# Minibinder swaps against Pseudomonas RecX

The target is the regulatory protein RecX from Pseudomonas.

Target sequence: MRLKAKKLKDRAGLEGYALWMLAQRDMTRHLVKQKLEGYAQDRGDIEPVLERMEVLGYLDDRRFTEVYVRSCRDNRGYGPTKIRMKLKEKGVPNNLIQEFLDEKDECWAQKARELRERRFGEAPVDMVEKNRQMSFLARRGYSFDQIKQSFLAAEDHLA

Starting binder sequence: GFTYAELVENMTENDVTLFGIVLDEVVEEVQEIAENVKEDADDLSEEEVERKIKERSKKRTKQLLDGFPEHLARAVEERLAQ

A model of the two together, with the target as the first chain:
């Protein structure tokens, strides 16, 4: 894929590529930098392009992190362990991850319960099924405590 | 339609490079979609997984090519179908 010598010969071309990428979706500074490194004829153009995208507001790791955490939690059903791993893969700094991803938030047990009920419907009838449901939630990135809480009656905490 | 050779002859050097970069991006997005569908494929049949990948890849490809001249977008789609 990147084995061909496709190069953008000037800063304007590199900036146009950055703008095109960022018009399609939010991206982290790290990911945009990696993309620019693949196509920049002059690597000295990369940081000025990144800085310009930041000044214009098109590149914003804080905004990316907030939106990404919300989307993973609410739309993908991911637990905090998996979200943290994906944010690290995208190059989000640890301080931003910690700011937007509170792994001790009580909402995670509720999200785990919602996912379990949507996927399996009813509570497990035996230990074999309970272990199957717990393994599913663990793969989606929920901690053991969050998984255990997902099997407790919610009315015990809401009444 | 038009051939690849005709496309290249009508583009500046930067336009040819950008066209090739967009092809690379569409391929990467399709691969990412396939990975995400498989990652979330709890008990789905292989047929259901393949259908989801095809549907989402087609939709995302159309989004990525939005704003391209129609003849360039069609050429990208034809190359991806190979």
């Amino acid at each position: 894929m990147r084995l061909k010598a496709k190069k953008l010969k000037d800063r304007a071309g590199l900036e146009g590529y950055a703008l095109w990428m960022l018009a399609q979706r939010d991206m982290t500074r790290h990911l945009v930098k990696q993309k620019l490194e693949g196509y920049a004829q002059d690597r000295g153009d990369i940081e000025p392009v990144l800085e310009r995208m930041e000044v214009l507001g098109y590149l914003d790791d804080r905004r990316f992190t907030e939106v990404y955490v919300r989307s993973c939690r609410d739309n993908r059903g991911y637990g905090p362990t998996k979200i943290r791993m994906k944010l690290k893969e995208k190059g989000v700094p640890n301080n931003l991850i910690q700011e937007f991803l509170d792994e001790k938030d009580e909402c995670w047990a509720q999200k785990a319960r919602e996912l379990r009920e949507r996927r399996f419907g009813e509570a497990p009838v035996d230990m074999v099924e309970k272990n199957r449901q717990m393994s599913f939630l663990a793969r989606r990135g929920y901690s053991f405590d969050q998984i255990k809480q997902s099997f407790l009656a919610a009315e015990d905490h809401l009444a | 339609g038009f051939t690849y050779a005709e496309l290249v002859e009508n583009m500046t050097e930067n336009d040819v490079t950008l066209f090739g970069i967009v092809l690379d991006e569409v391929v990467e997005e399709v691969q990412e979609i396939a990975e995400n569908v498989k990652e979330d494929a709890d008990d789905l049949s292989e047929e259901e997984v393949e259908r989801k990948i095809k549907e989402r890849s087609k939709k995302r490809t159309k989004q990525l090519l939005d704003g391209f001249p129609e003849h360039l977008a069609r050429a990208v789609e034809e190359r991806l179908a190979q």

Each effect comes from comparing modelled interfaces, so structures and outcomes alike are computed, not measured.

## Gly20Trp and Glu39Val

With Gly20Trp and Glu39Val, predicted binding is reduced relative to the starting binder, our first template. Binder Glu39 forms salt bridges with target Lys82 and Lys86, which valine cannot do, while Gly20 only grazes target Lys6. The mutant has no reliable pose, so lost charge and added bulk are both just possible causes.

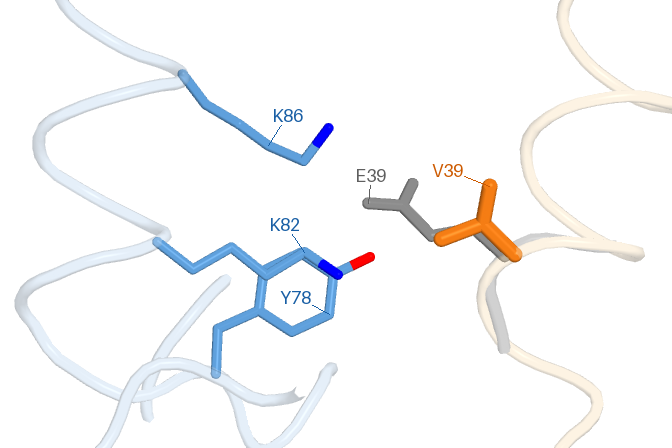
Glu39Val, laid onto the earlier pose near target Tyr78, Lys82 and Lys86, with the old side chain gray, the new one orange and target residues blue. Dashes in these pictures mark polar contacts in a single prediction; the discussion ignores those that don't recur across predictions.

## Glu29Gln and Leu44Glu

Glu29Gln with Leu44Glu gives a predicted gain. Binder position 29 trades its salt bridge with target Arg25 for packing, and position 44 has no consistent contact either way. The binder shifts, reaching target Leu3 and Tyr39 in new places while giving up a salt bridge to target Lys6. The contacts offer no clear explanation. Both swaps enter the template.

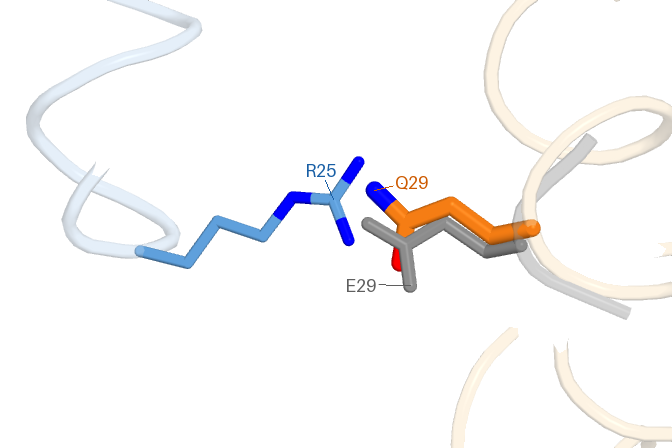
Glu29Gln beside target Arg25.

## Glu28Arg and Ala41Arg

Predicted affinity decreases sharply with Glu28Arg and Ala41Arg. Binder Glu28 pairs with target Lys35, and arginine turns that attraction into a meeting of positive charges, a likely cause. In the binder's loop, position 41 goes from brushing target Arg139 to brushing Arg140.

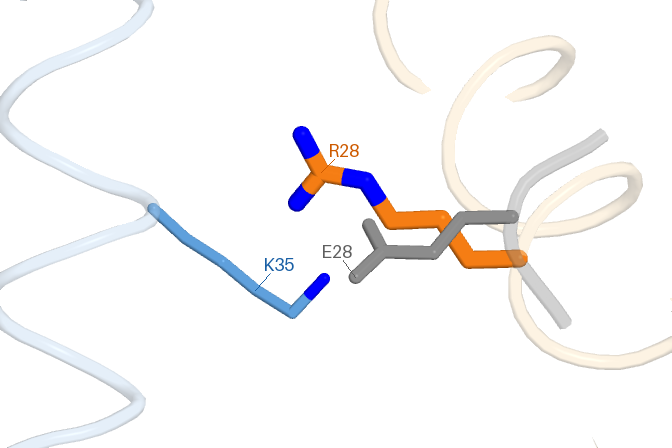
Glu28Arg beside target Lys35.

## Asn36Gln and Arg79Tyr

Asn36Gln and Arg79Tyr leave predicted binding essentially unchanged. The longer amide at binder position 36 keeps its packing against target Arg76 and adds a hydrogen bond. Tyrosine at 79 removes a positive charge near target Arg2 and rests against target Met1. These contacts look attractive but bring no net benefit, and the template stays.

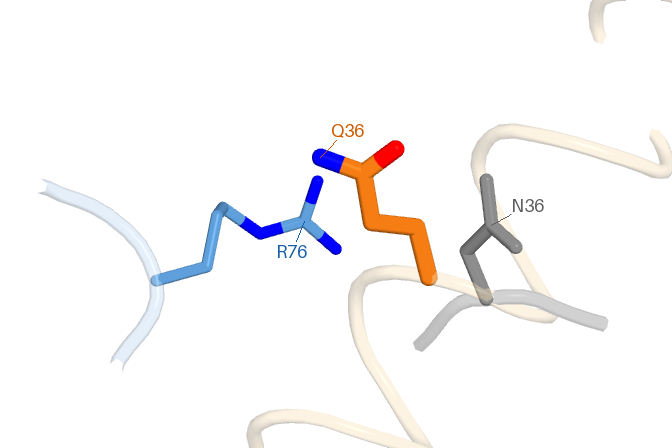
Asn36Gln beside target Arg76.

## Glu39Ile and Arg79Gln

The predicted effect of Glu39Ile and Arg79Gln is strongly negative, and no dependable pose emerges. Glutamine would remove the binder's like charge near target Arg2, but isoleucine cannot pair with target Lys82 and Lys86. As with valine, the missing acid at 39 is the natural suspect.

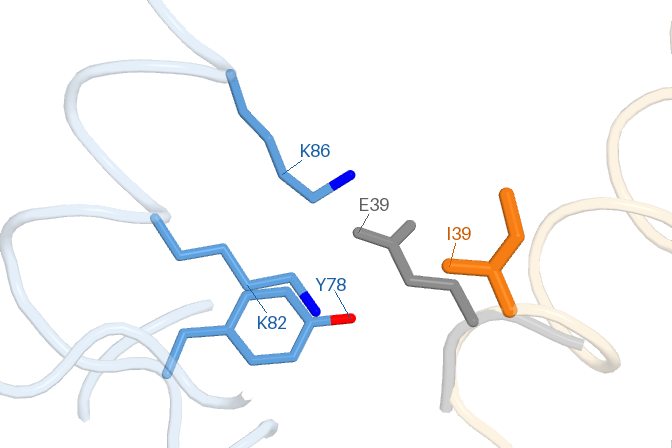
Glu39Ile near target Tyr78, Lys82 and Lys86.

## Glu28His and Glu32Gln

Glu28His plus Glu32Gln produces a large predicted loss. In the template, these two glutamates on the binder's second helix form salt bridges with target Lys35 and Arg25, respectively. Mostly neutral histidine and neutral glutamine probably cannot stand in for them, though the mutant's placement is too uncertain to inspect.

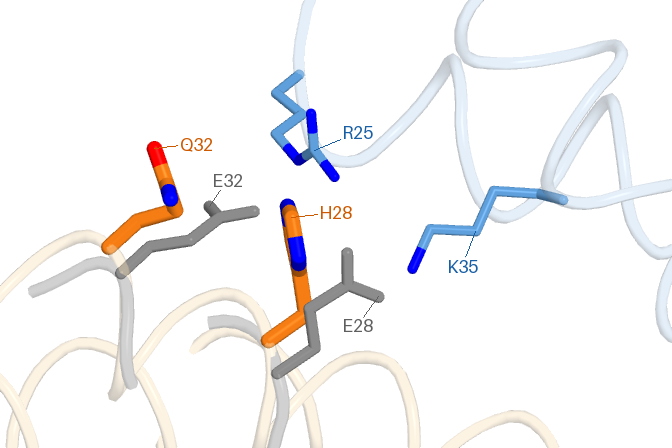
Glu28His and Glu32Gln with target Arg25 and Lys35.

## Asn36Asp and Glu77Ala

Predicted binding is greatly improved by Asn36Asp and Glu77Ala. Yet binder position 36 stops packing against target Arg76, and neither new side chain holds a steady contact. The pose moves: the binder leaves target Leu3, and its Asn14 now packs against target Leu8 and hydrogen-bonds to Asp10 and the Lys9 backbone. The benefit may come from this repositioning. Both swaps are carried forward.

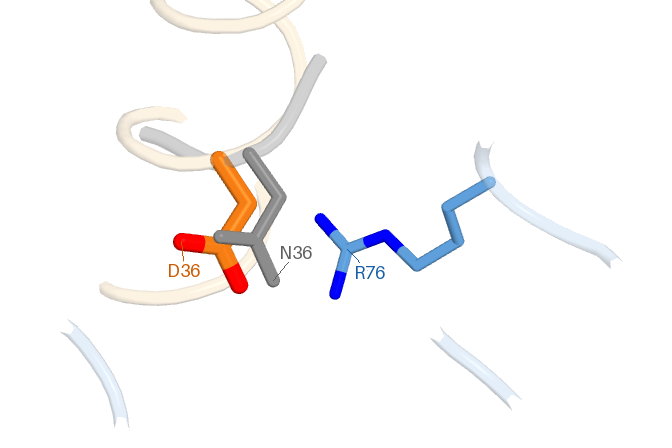
Asn36Asp near target Arg76.

## Asp24Leu and Ala77Glu

For Asp24Leu and Ala77Glu, predicted affinity decreases steeply. Binder Asp24 makes a salt bridge to target Lys6 and a hydrogen bond to Tyr39. Leucine can make neither and lies against target Leu3 and Lys4 instead, while the binder shifts and loses those Asn14 contacts. Glutamate returns to 77 without engaging the target, but may still share the blame.

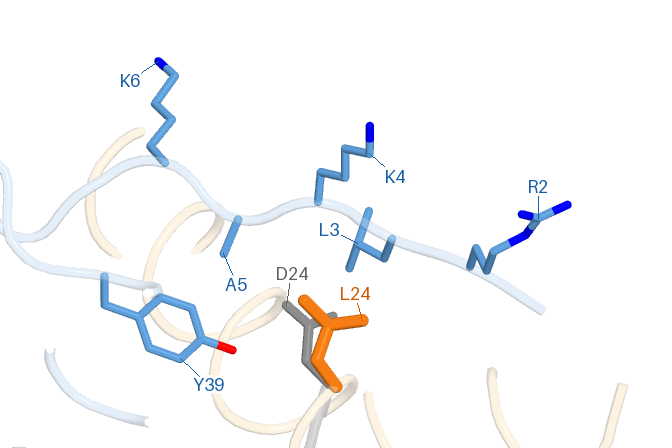
Asp24Leu among target Arg2, Leu3, Lys4, Ala5, Lys6 and Tyr39.

## Leu64Ile and His71Glu

Leu64Ile with His71Glu causes a large predicted loss. Both sit on the binder's third helix, where Leu64 packs against target Trp20 and Gln24, and His71 against Gly16 and Trp20. Isoleucine, branched nearer the backbone, keeps only Trp20, and glutamate makes no lasting contact. Binder Gln63 also loses its hydrogen bond to the target Gln24 backbone. Poorer coverage around the tryptophan is a plausible reason.

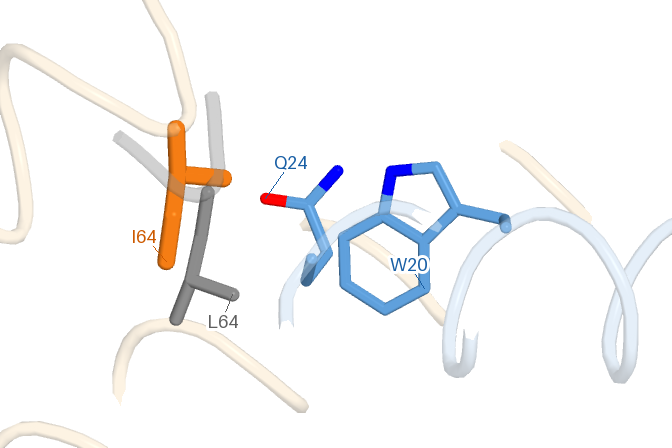
Leu64Ile beside target Trp20 and Gln24.

## Asp40Pro and Phe68Ile

With Asp40Pro and Phe68Ile, predicted binding is heavily reduced. Binder Asp40 forms salt bridges with target Arg76 and Lys82, plus hydrogen bonds to Tyr78 and, through backbone, Arg140. Proline keeps none of these and may distort the end of the second helix. Position 68 only skims target Trp20 either way. The binder also shifts, losing Asn14 contacts.

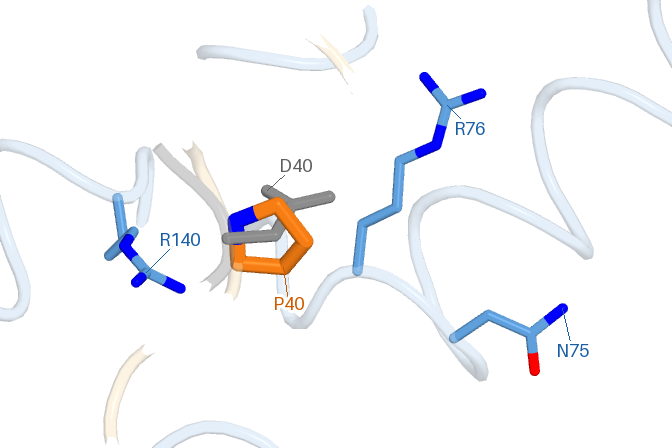
Asp40Pro near target Asn75, Arg76 and Arg140, with the old binder laid onto the new pose.

## Ala41Ile and Asp43Asn

The predicted effect is negative for Ala41Ile and Asp43Asn. Binder Asp43, in the loop, forms salt bridges with target Arg119 and Arg132, whereas the similarly shaped asparagine merely packs against Arg119. Since isoleucine at 41 hardly reaches the target, the lost charge seems the likelier cause.

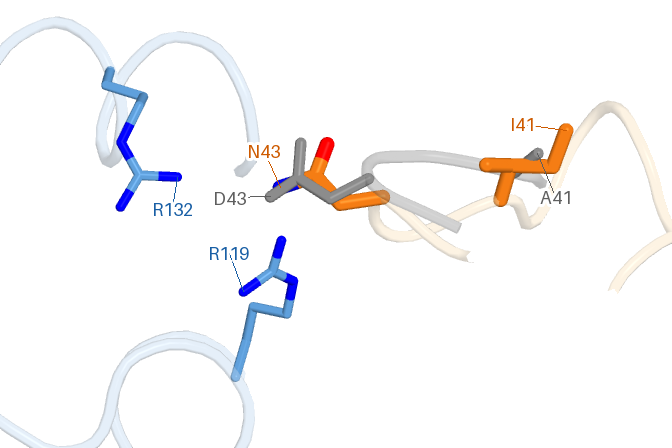
Asp43Asn and Ala41Ile with target Arg119 and Arg132.

## Asp24Tyr and Glu32Asp

Asp24Tyr and Glu32Asp bring a steep predicted loss. The binder's new tyrosine lies against target Arg2, abandoning the polar bonds to Lys6 and Tyr39. Aspartate at 32 keeps the charge but is one carbon shorter, and it scarcely reaches target Arg25. Either change could account for the result.

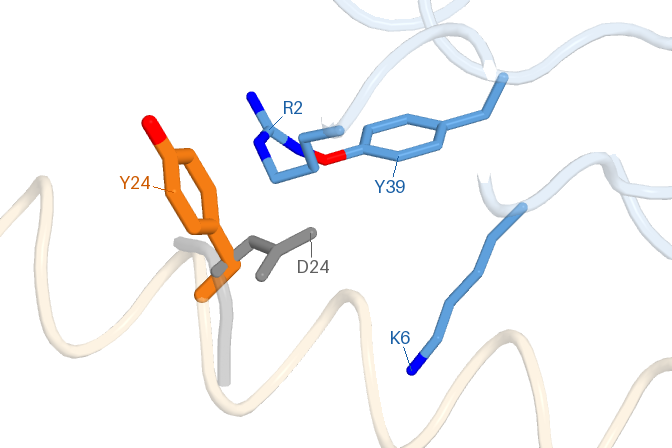
Asp24Tyr near target Arg2, Lys6 and Tyr39.

## Val22Met and Glu39Gly

Predicted affinity decreases with Val22Met and Glu39Gly. Methionine packs against target Trp20 just as binder Val22 does. Glycine forfeits the salt bridges to target Lys82 and Lys86 and is also a poor helix former. Binder Asp24 loses its hydrogen bond to target Tyr39 too, but the recurring theme is the missing glutamate at 39.

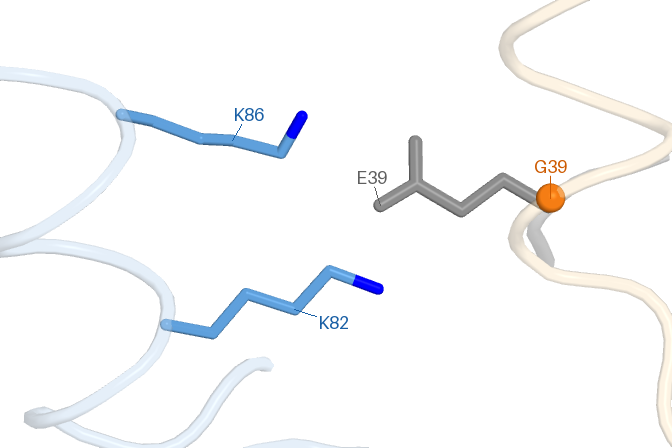
Glu39Gly near target Lys82 and Lys86.

## Glu25Leu and Leu64Lys

Predicted binding is much reduced by Glu25Leu and Leu64Lys, leaving no trustworthy pose. Binder Glu25 hydrogen-bonds to target Tyr17, packs against Trp20 and pairs with Lys35, and leucine could supply only the packing. Lysine at 64 would put a charge where leucine covers target Trp20. Both are plausible liabilities.

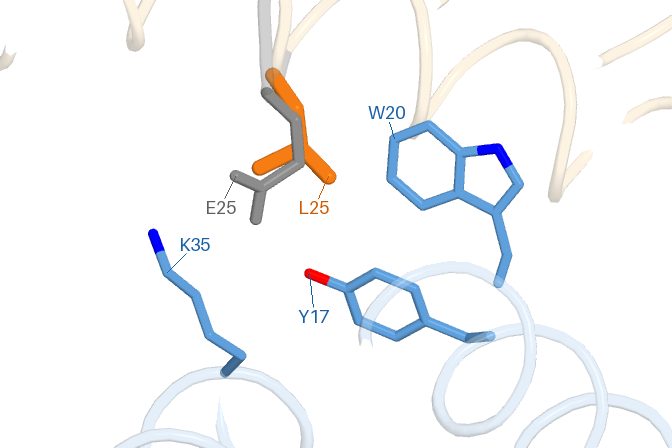
Glu25Leu with target Tyr17, Trp20 and Lys35.

## Leu18His and Glu32Asn

Leu18His with Glu32Asn has a negative predicted effect. Histidine keeps binder position 18 against target Tyr17 and adds Trp20, though it is more polar than leucine. Asparagine at 32 loses the salt bridge to target Arg25, and binder Asp24 loses its hydrogen bond to target Tyr39. The extra ring contact apparently does not compensate.

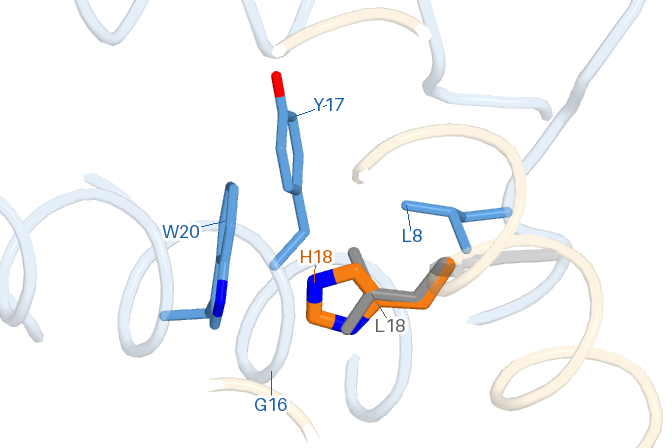
Leu18His among target Leu8, Gly16, Tyr17 and Trp20.

## Pro69Val and Leu80Lys

Predicted affinity increases with Pro69Val and Leu80Lys. Neither position on the binder's third helix contacts the target consistently, before or after. Binder Leu64 gains a backbone hydrogen bond with target Trp20, while Asn14 loses contacts with target Leu8 and Lys9. Removing proline may relax the helix, but the contacts do not settle the cause. The pair joins the template.

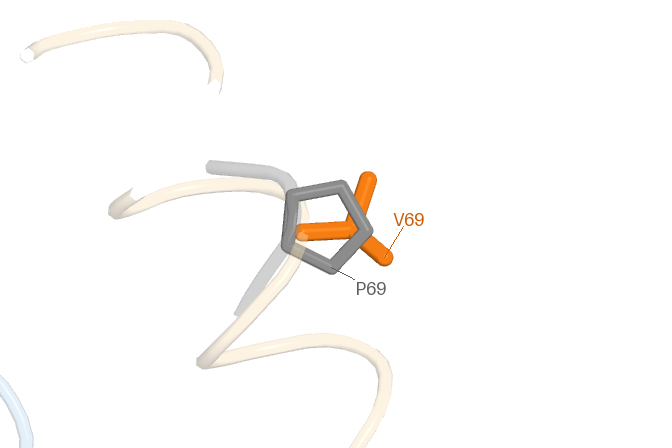
Pro69Val, with no target residue close enough to draw.

## Glu13Trp and Asp42Trp

Predicted binding is about the same with Glu13Trp and Asp42Trp. Binder position 13 exchanges its salt bridge with target Lys9 for packing. Position 42 does likewise with target Arg139 and still lies against Phe136. Tryptophan can cover long basic side chains, which may offset the lost charge pairs. The template is retained.

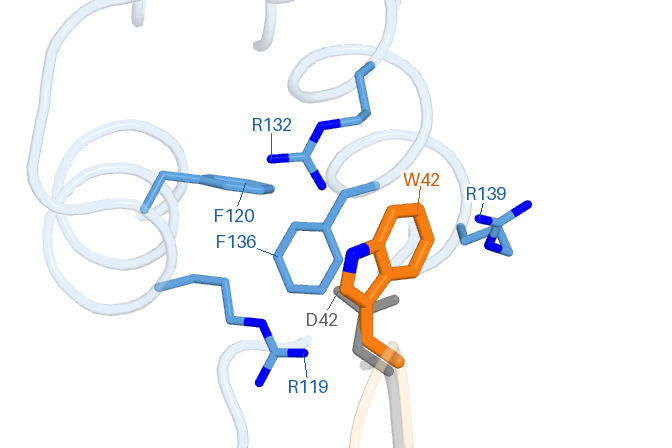
Asp42Trp among target Arg119, Phe120, Arg132, Phe136 and Arg139.

## Asp40Met and Leu64Phe

Asp40Met and Leu64Phe leave predicted affinity effectively unchanged. Methionine at binder position 40 loses the hydrogen bond to target Tyr78, but packs against Tyr78 and Arg140 and keeps the backbone bond to Arg140. Phenylalanine preserves Leu64's contacts with target Trp20 and Gln24. Elsewhere, binder Glu25 gains a hydrogen bond to target Tyr17, and Glu32 loses its salt bridge with target Arg25. Neither swap is kept.

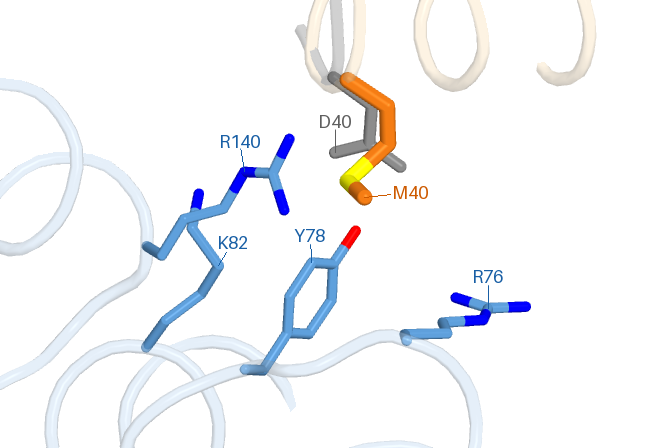
Asp40Met among target Arg76, Tyr78, Lys82 and Arg140.

## What RecX wants from a binder

The best design carries Glu29Gln, Asn36Asp, Leu44Glu, Pro69Val, Glu77Ala and Leu80Lys. Its predicted binding is greatly improved over the start, with a confidently modelled interface.

Final binder sequence: GFTYAELVENMTENDVTLFGIVLDEVVEQVQEIAEDVKEDADDESEEEVERKIKERSKKRTKQLLDGFVEHLARAVAERKAQ

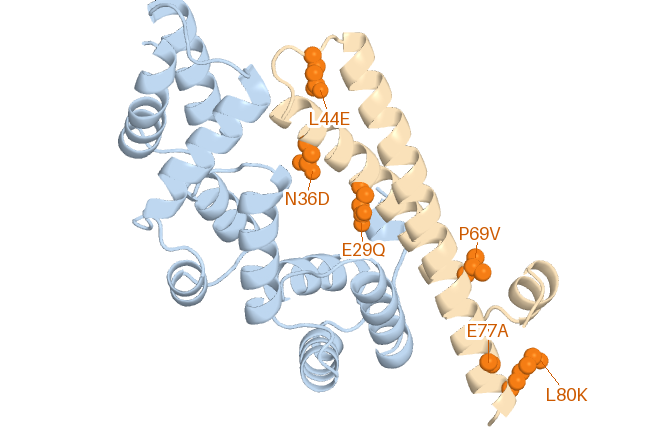
The final complex, with the target pale blue, the binder pale orange and side chains that differ from the start as orange spheres.

The predictions favor an acidic second helix and loop facing the target's basic residues. Binder Asp24 meets target Lys6, Glu25 and Glu28 meet Lys35, Glu32 reaches Arg25, Glu39 pairs with Lys82 and Lys86, and Asp43 meets Arg119. Every mutant altering one of these acids shows a predicted loss, although swaps come in pairs, so individual credit is uncertain.

They also favor close packing around target Leu8, Tyr17, Trp20 and Tyr39, supplied by binder Thr17, Leu18, Ile21, Val22, Leu64 and His71. Leucine or phenylalanine appears to suit position 64. Acids seem optional at 13, 40 and 42, where larger side chains that pack well are tolerated. The predicted gains all involve swaps outside the final contact surface, so indirect effects on pose and helix shape deserve attention.

The predictions argue against neutralizing or reversing the key acids, shortening Glu32, putting proline at 40, or thinning the packing against target Trp20.